# Tuning an antibody Fv against translation initiation factor IF-1

The target is translation initiation factor IF-1 from Verrucomicrobiota: MSRPGHIEEDGIVCEVRSECVCVVQLANGHKLWAGISRRDAGKQRLAVGDRVRVEISVYDVSRGRIVMPVRRETSDDI

The starting Fv, numbered sequentially along each chain: VH: EVQLQESGPSLVKPSQTLSLTCSVTGDSITNNVWSWIRKFPGNKLEYMGYIAFNGETEYHPSLKSRISITRDTSKNQHYLQLSSVTTEDTATYYCANLVYGYWGEGTLVTVSA VL: DIVLTQSPATLSVTPGDSVSLSCRASQSVRTALHWYQQKSHESPRLLIKYASISLSGIPSRFSGSGSGTDFTLSINSVETEDFGMYFCQQTDSFLATFGGGTKLEIK

Predicted complex (target, then binder):
């Protein structure tokens, strides 16, 4: 799924900065800036508390790309 | 303050496995990405691979058949194993975090009969 | 893989001279190009990241510029502690790669 030199992690949106940019916190407590395309932002707005999956460069863990927004489901992810 | 320290044998015989430990203090290894880099005689640097905070690894294509990077999160250590070594593997080996520019002191490993 | 070509291989100067070290990438690395100094018996020291951003504690005589394929590390008024090896490194794509280095030596 992820590109070479990237990992994918689940995280929680802890701050929304714009339509396309938020701060996501990973399970290990690490916070990063995460982006979503304008196309995806138009389909689904991000909010604090949303569960998302992010793609993160192993060379720059301060930023990530939201791969697929995952809203809270009727059953918890784990 | 994050500190990294390599340890392991300085002399390895050809065909054996080179095994090194990186001990990390000042942060949990599950919070970062940790890399191994080696410097050959003649000052050539080669990125060998990484282990990420989720345990995923990726390796230099020329090494992938004989390299393994693993970790023990309870000891806050990560490890390099390089099998079937030859004299061409003689180098100074570093563990590093390239995101923040933290490097260990390096350990010279000589492969010699 | 992305090849980084550093030139010159050796640069002989007198303290006080100003110098430029070149790094050229085989394809665009955008700004994901970093500069290290390594003196004898020491670990590499990151000087400049992302082409032009100096790390804290790095003397102001070091500066970086460039984007895409052509990058320069400049040292204004070389000091005696600056002699040693200089490497560029790219992280635009996996595998991270290093240049062959430039040796800065006293004339």
């Amino acid at each position: 799924m992820s590109r070479p030199g990237h990992i994918e992690e689940d995280g929680i949106v802890c701050e929304v900065r714009s339509e396309c940019v938020c701060v996501v916190q990973l399970a290990n407590g690490h916070k990063l800036w995460a982006g979503i395309s304008r196309r995806d932002a138009g389909k689904q707005r991000l909010a604090v508390g949303d569960r998302v999956r992010v793609e993160i460069s192993v060379y720059d863990v301060s930023r990530g790309r939201i791969v697929m927004p995952v809203r809270r489901e009727t059953s918890d992810d784990i | 303050e994050v500190q990294l320290q390599e340890s392991g044998p300085s002399l390895v015989k050809p065909s054996q496995t080179l095994s090194l430990t990186c001990s990390v203090t000042g942060d949990s290894i599950t919070n970062n990405v940790w890399s191994w880099i080696r410097k050959f005689p003649g000052n050539k640097l080669e990125y060998m691979g990484y282990i990420a905070f989720n345990g995923e690894t990726e390796y230099h294509p020329s090494l992938k058949s004989r390299i393994s990077i693993t970790r023990d999160t309870s000891k806050n250590q990560h490890y390099l194993q390089l099998s079937s070594v030859t004299t061409e593997d003689t180098a100074t080996y570093y563990c590093a975090n390239l995101v923040y520019g933290y490097w260990g002191e390096g350990t010279l490993v000589t492969v010699s009969a | 893989d992305i090849v980084l070509t550093q030139s010159p291989a050796t640069l002989s100067v007198t303290p006080g001279d100003s110098v430029s070290l070149s790094c050229r990438a085989s394809q665009s690395v955008r700004t994901a190009l970093h500069w290290y100094q390594q003196k004898s018996h020491e670990s590499p020291r990151l000087l400049i990241k992302y082409a032009s951003i100096s790390l804290s504690g790095i003397p102001s005589r070091f500066s970086g510029s460039g984007s895409g394929t052509d990058f320069t590390l400049s040292i204004n008024s070389v000091e005696t502690e600056d002699f040693g090896m200089y490497f560029c490194q790219q992280t635009d794509s996996f595998l991270a790669t290093f240049g062959g280095g430039t040796k800065l030596e006293i004339k």

Every structure and binding outcome here is a prediction from a modeled interface, not a measurement.

## CDR-H3 and CDR-H1

Step 1: what does VH L98F, in CDR-H3, do?

Prediction: the swap is neutral, so the starting design remains the parent. Phenylalanine rests against target Y59 just as leucine does, while neighboring VH V99 loses its contact with that tyrosine. The larger ring seems to bring no net gain.

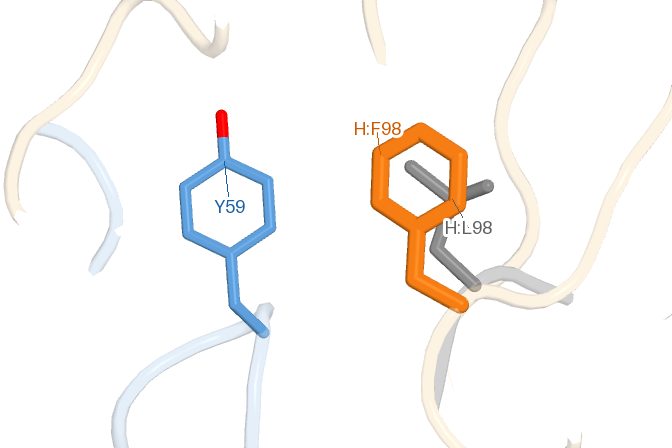
VH L98F beside target Y59, with the old side chain in gray, the new one in orange and the target in blue. The close-ups each come from a single predicted structure, whose polar contacts are dashed; the text goes by what most predictions agree on, which may be fewer bonds.

Step 2: how does VH V33D fare in CDR-H1?

Prediction: it ranks far lower. The valine makes a nonpolar contact with target V58, and with aspartate the complex can't be modeled reliably. Burying a charge against a hydrophobic side chain is a likely cost.

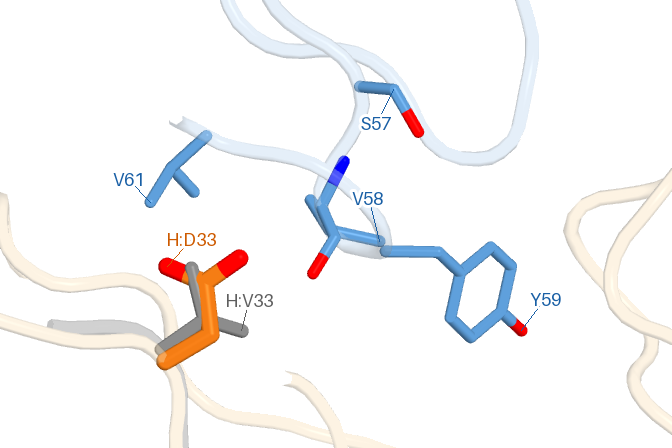
VH V33D laid onto the parent's pose, with target S57, V58, Y59 and V61.

## The light-chain loops and CDR-H2

Step 3: what happens with VL F94L in CDR-L3?

Prediction: the variant binds worse. The phenylalanine lies against target P4 and G5, whereas the leucine version has an uncertain pose. A flat ring probably covers proline and exposed backbone better than a branched chain does.

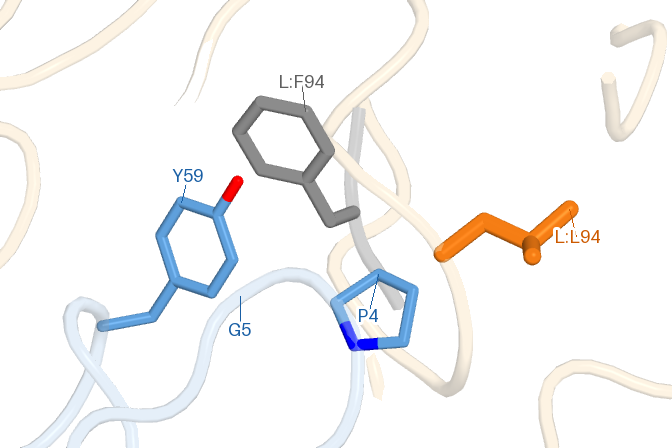
VL F94L with target P4, G5 and Y59.

Step 4: and VH Y50S, in CDR-H2?

Prediction: this swap is strongly deleterious. The tyrosine presses against target V58, and serine leaves the model without a dependable arrangement. Removing so large a side chain plausibly opens a cavity.

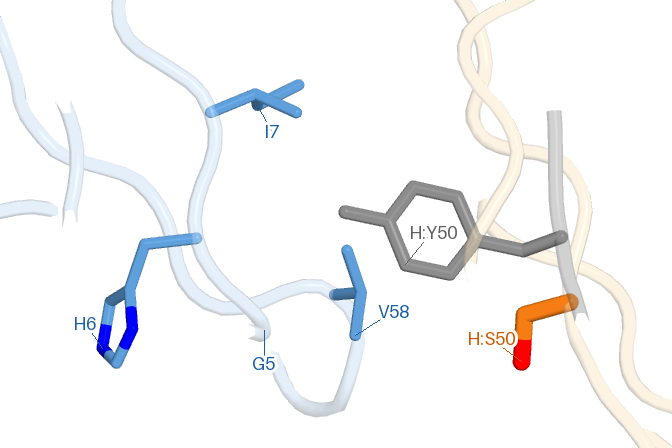
VH Y50S with target G5, H6, I7 and V58.

Step 5: how does CDR-L3 respond to VL T91W?

Prediction: the design binds much worse. Threonine sits against target Y59, and no trustworthy pose emerges with tryptophan. The indole may be too bulky for the space.

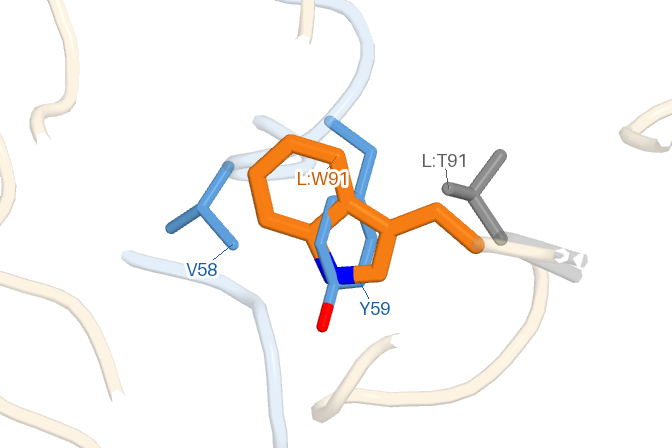
VL T91W laid onto the parent's pose, with target V58 and Y59.

Step 6: what about a charge reversal in CDR-L1, VL R30D?

Prediction: it ranks level with the parent and is not kept. Neither arginine nor aspartate makes lasting contact with the target, which probably explains the indifference to charge.

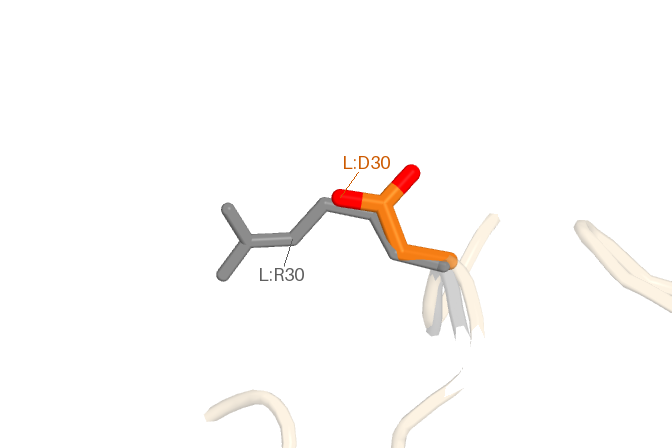
VL R30D, with no target residue close enough to draw.

Step 7: what does VL T91G do in CDR-L3?

Prediction: it ranks far lower. Glycine removes the side chain that meets target Y59, and the pose becomes uncertain. With tryptophan also faring badly, this position appears sensitive to size in both directions.

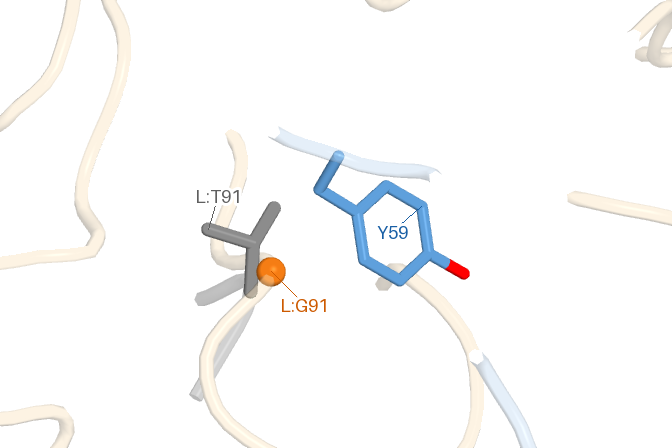
VL T91G with target Y59.

## CDR-H1 and CDR-L3

Step 8: how does VH N31F fare in CDR-H1?

Prediction: it binds better and becomes the parent. The asparagine only grazes target N28, while phenylalanine reaches target H30 and V61. The ring likely helps by covering aromatic and nonpolar surface that the short amide leaves unused.

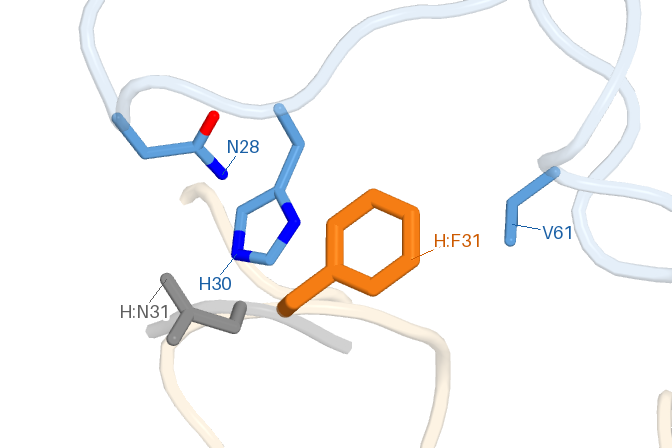
VH N31F with target N28, H30 and V61.

Step 9: what comes of VL T91K in CDR-L3?

Prediction: the swap is deleterious. Lysine still touches target Y59, so contact alone is not enough. A long, charged chain may fit this space less well than compact threonine.

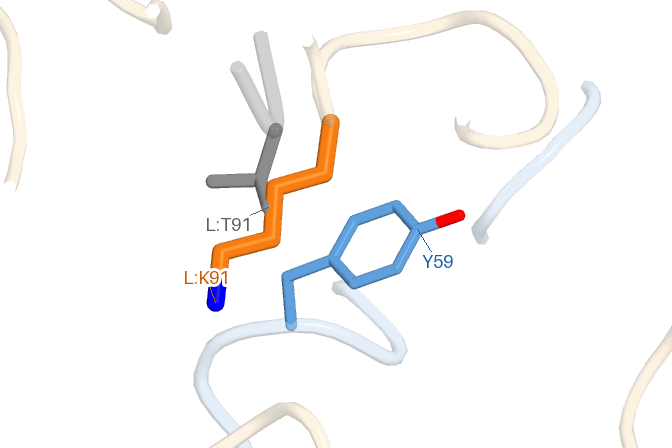
VL T91K with target Y59.

Step 10: and VH T30V, in CDR-H1?

Prediction: the variant binds much worse. The threonine's backbone hydrogen-bonds to target N28, but valine merely brushes that residue. Since valine has the same backbone groups, the effect is probably indirect, with threonine's hydroxyl perhaps helping to position the loop.

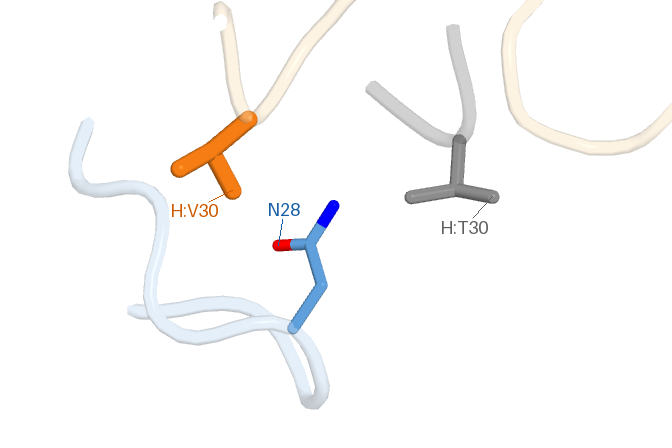
VH T30V near target N28, with the parent laid onto the new pose.

## CDR-H2 and CDR-H3

Step 11: what does VH Y50A do in CDR-H2?

Prediction: it ranks far lower. Alanine loses the tyrosine's contact with target V58, and the surroundings shift. VH N54 stops packing against target E9, and VH E58 trades packing against target P4 for G5. VH Y47 gains contact with target Y59, and VL Y50 a hydrogen bond to target D60, but these don't compensate. As with serine, the missing ring is the likely cause.

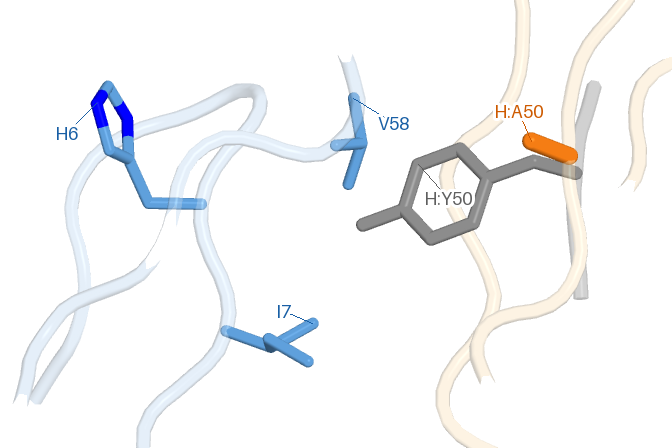
VH Y50A with target H6, I7 and V58.

Step 12: how about VH E58I, also in CDR-H2?

Prediction: the swap is strongly deleterious. Glutamate lies against target P4 and hydrogen-bonds to the backbone of target G5. Isoleucine's side chain can't make that bond, which may be why its pose is unresolved.

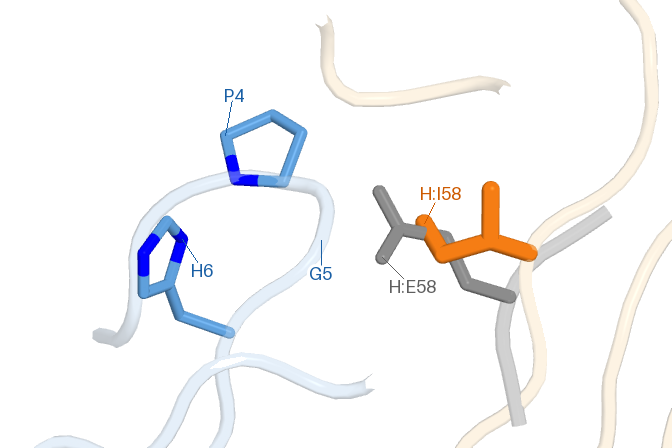
VH E58I with target P4, G5 and H6.

Step 13: what happens with VH V99N in CDR-H3?

Prediction: it ranks higher and is the new parent, carrying VH N31F along. Valine offers only nonpolar contact, with target Y59 and V61. Asparagine keeps that, extends it to target D60, and hydrogen-bonds to the backbone of target V58, D60 and V61. An amide both donates and accepts hydrogen bonds, which seems well suited to this loop's exposed backbone.

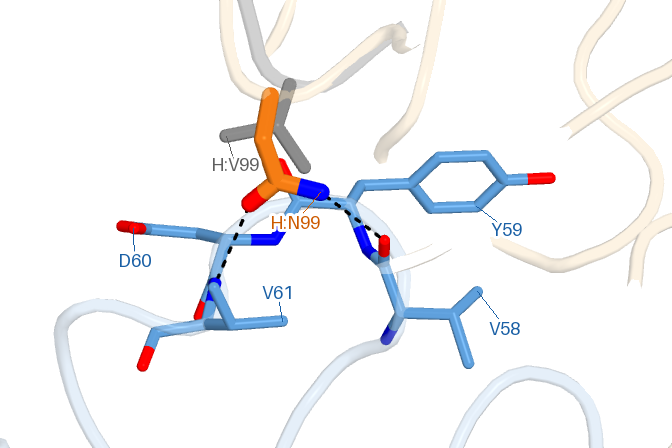
VH V99N with target V58, Y59, D60 and V61.

## CDR-L3 and the heavy-chain loops

Step 14: what does VL T91V do in CDR-L3?

Prediction: the design binds worse. Valine keeps the contact with target Y59, though the backbone hydrogen bond from VH T30 to target N28 disappears. Valine nearly matches threonine in shape, so the hydroxyl may matter as well as size, although the contacts don't show how.

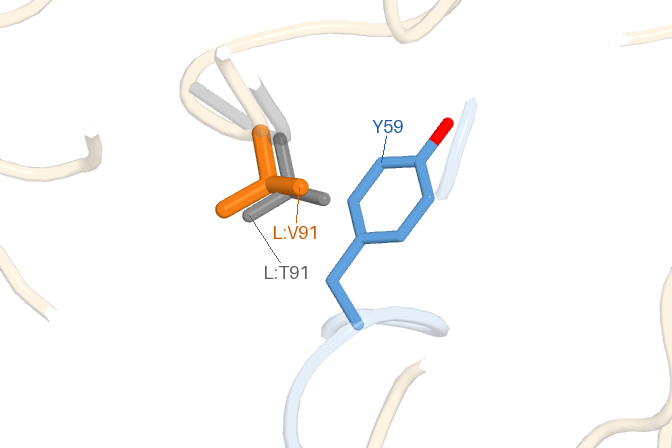
VL T91V with target Y59.

Step 15: how does VH N32I fare in CDR-H1?

Prediction: it ranks far lower. The asparagine only skims target V61, and isoleucine has no consistent target contact. However, VH N99 loses its hydrogen bond to the backbone of target V58, suggesting that VH N32 supports its neighbors.

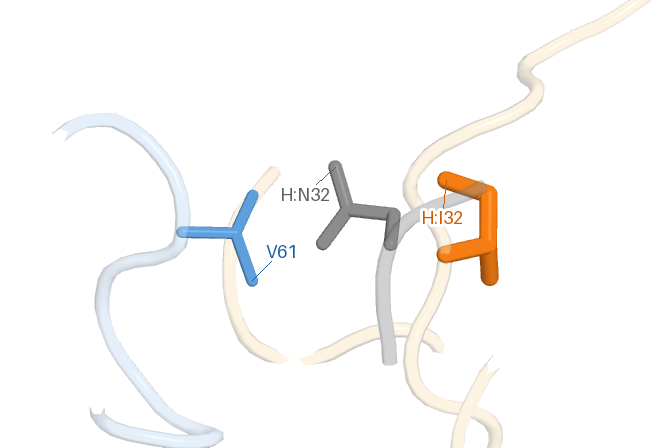
VH N32I with target V61.

Step 16: and VH N54I, in CDR-H2?

Prediction: this swap is deleterious. Asparagine touches and hydrogen-bonds to target E9, which isoleucine hardly reaches. VH E56 ends up near the same glutamate, and VH F53 replaces VH F31 against target V61. The lost bond and the repulsion between like charges could both contribute.

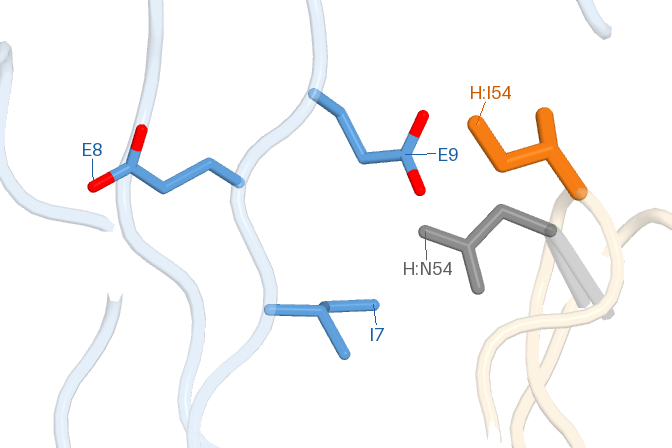
VH N54I with target I7, E8 and E9.

## Loops of both chains

Step 17: what happens when VH E58M (CDR-H2), VH L98E (CDR-H3) and VL A96Y (CDR-L3) come together?

Prediction: the combination binds much worse. In the parent, VH E58 engages target P4 and G5, while VH L98 and VL A96 touch target Y59, the alanine also through a backbone hydrogen bond. The variant has no reliable pose. A lost polar anchor, a buried charge or crowding could each be responsible, and this step can't separate them.

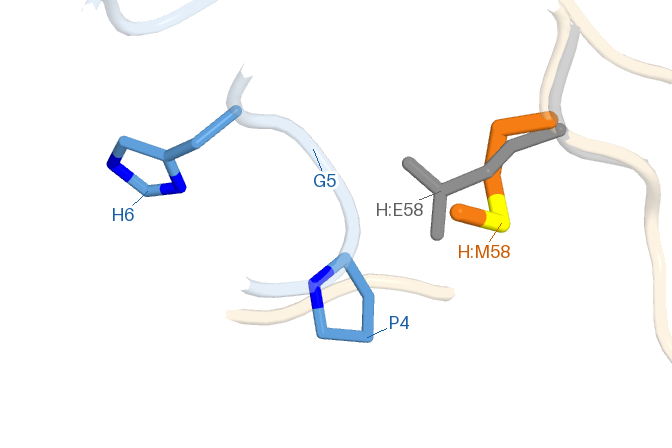
VH E58M with target P4, G5 and H6.

Step 18: what about VH E56K (CDR-H2), VL A32K (CDR-L1) and VL L95P (CDR-L3) together?

Prediction: the variant ranks higher, and all three swaps are kept. VH K56 retains the glutamate's contact with target I7 and adds hydrogen bonds to target S2 and the backbone of target H6. VL position 32 stays clear of the target, and VL position 95 only grazes target Y59 before and after. The long reach of VH K56 offers a plausible explanation, but no swap is tested alone, so none can take the credit.

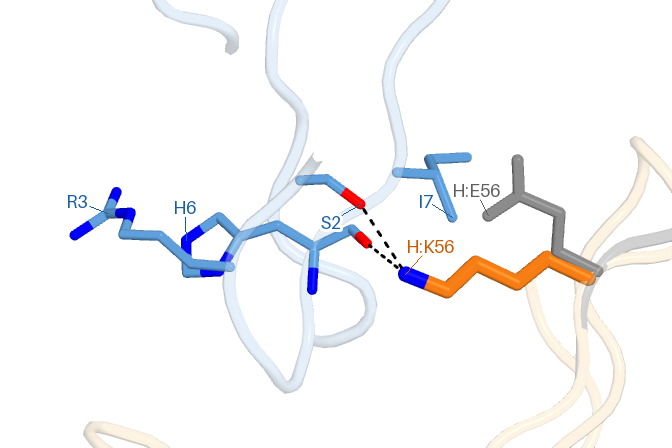
VH E56K with target S2, R3, H6 and I7.

## What this target wants

The best design carries VH N31F, E56K and V99N with VL A32K and L95P. It is predicted to bind far better than the start, with a confidently modeled interface.

Its sequence is: VH: EVQLQESGPSLVKPSQTLSLTCSVTGDSITFNVWSWIRKFPGNKLEYMGYIAFNGKTEYHPSLKSRISITRDTSKNQHYLQLSSVTTEDTATYYCANLNYGYWGEGTLVTVSA VL: DIVLTQSPATLSVTPGDSVSLSCRASQSVRTKLHWYQQKSHESPRLLIKYASISLSGIPSRFSGSGSGTDFTLSINSVETEDFGMYFCQQTDSFPATFGGGTKLEIK

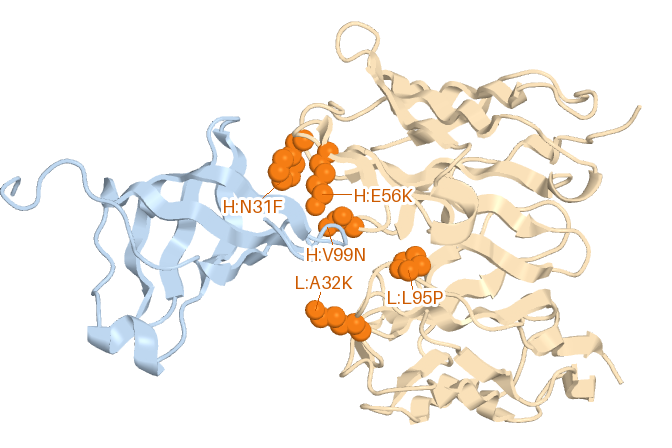
The final complex, with the target in pale blue, the binder in pale orange and the changed side chains as orange spheres.

Around the target's V58 to V61 loop, the predictions favor close packing combined with backbone hydrogen bonds. VH V33 and the ring of VH Y50 cover target V58, while VH Y47, VH L98, VL T91 and VL A96 surround target Y59. VL 91 prefers threonine to everything else tried. A small amide at VH 99 engages the loop's backbone, and an aromatic at VH 31 bridges target H30 and V61.

Along the target's N-terminal stretch, they favor a ring at VL 94 against P4 and G5, with hydrogen-bonding side chains at VH 58 for G5 and VH 54 for E9. VH A52 and F53, both untested, supply nonpolar contact with target I7. Lysine at VH 56 fits too, though its evidence is shared with its companion swaps.

The predictions argue against a negative charge at VH 33, a small residue at VH 50, and aliphatic replacements for VH T30, N32, N54 or E58. Even a residue with little direct contact, such as VH N32, may be holding the interface in shape.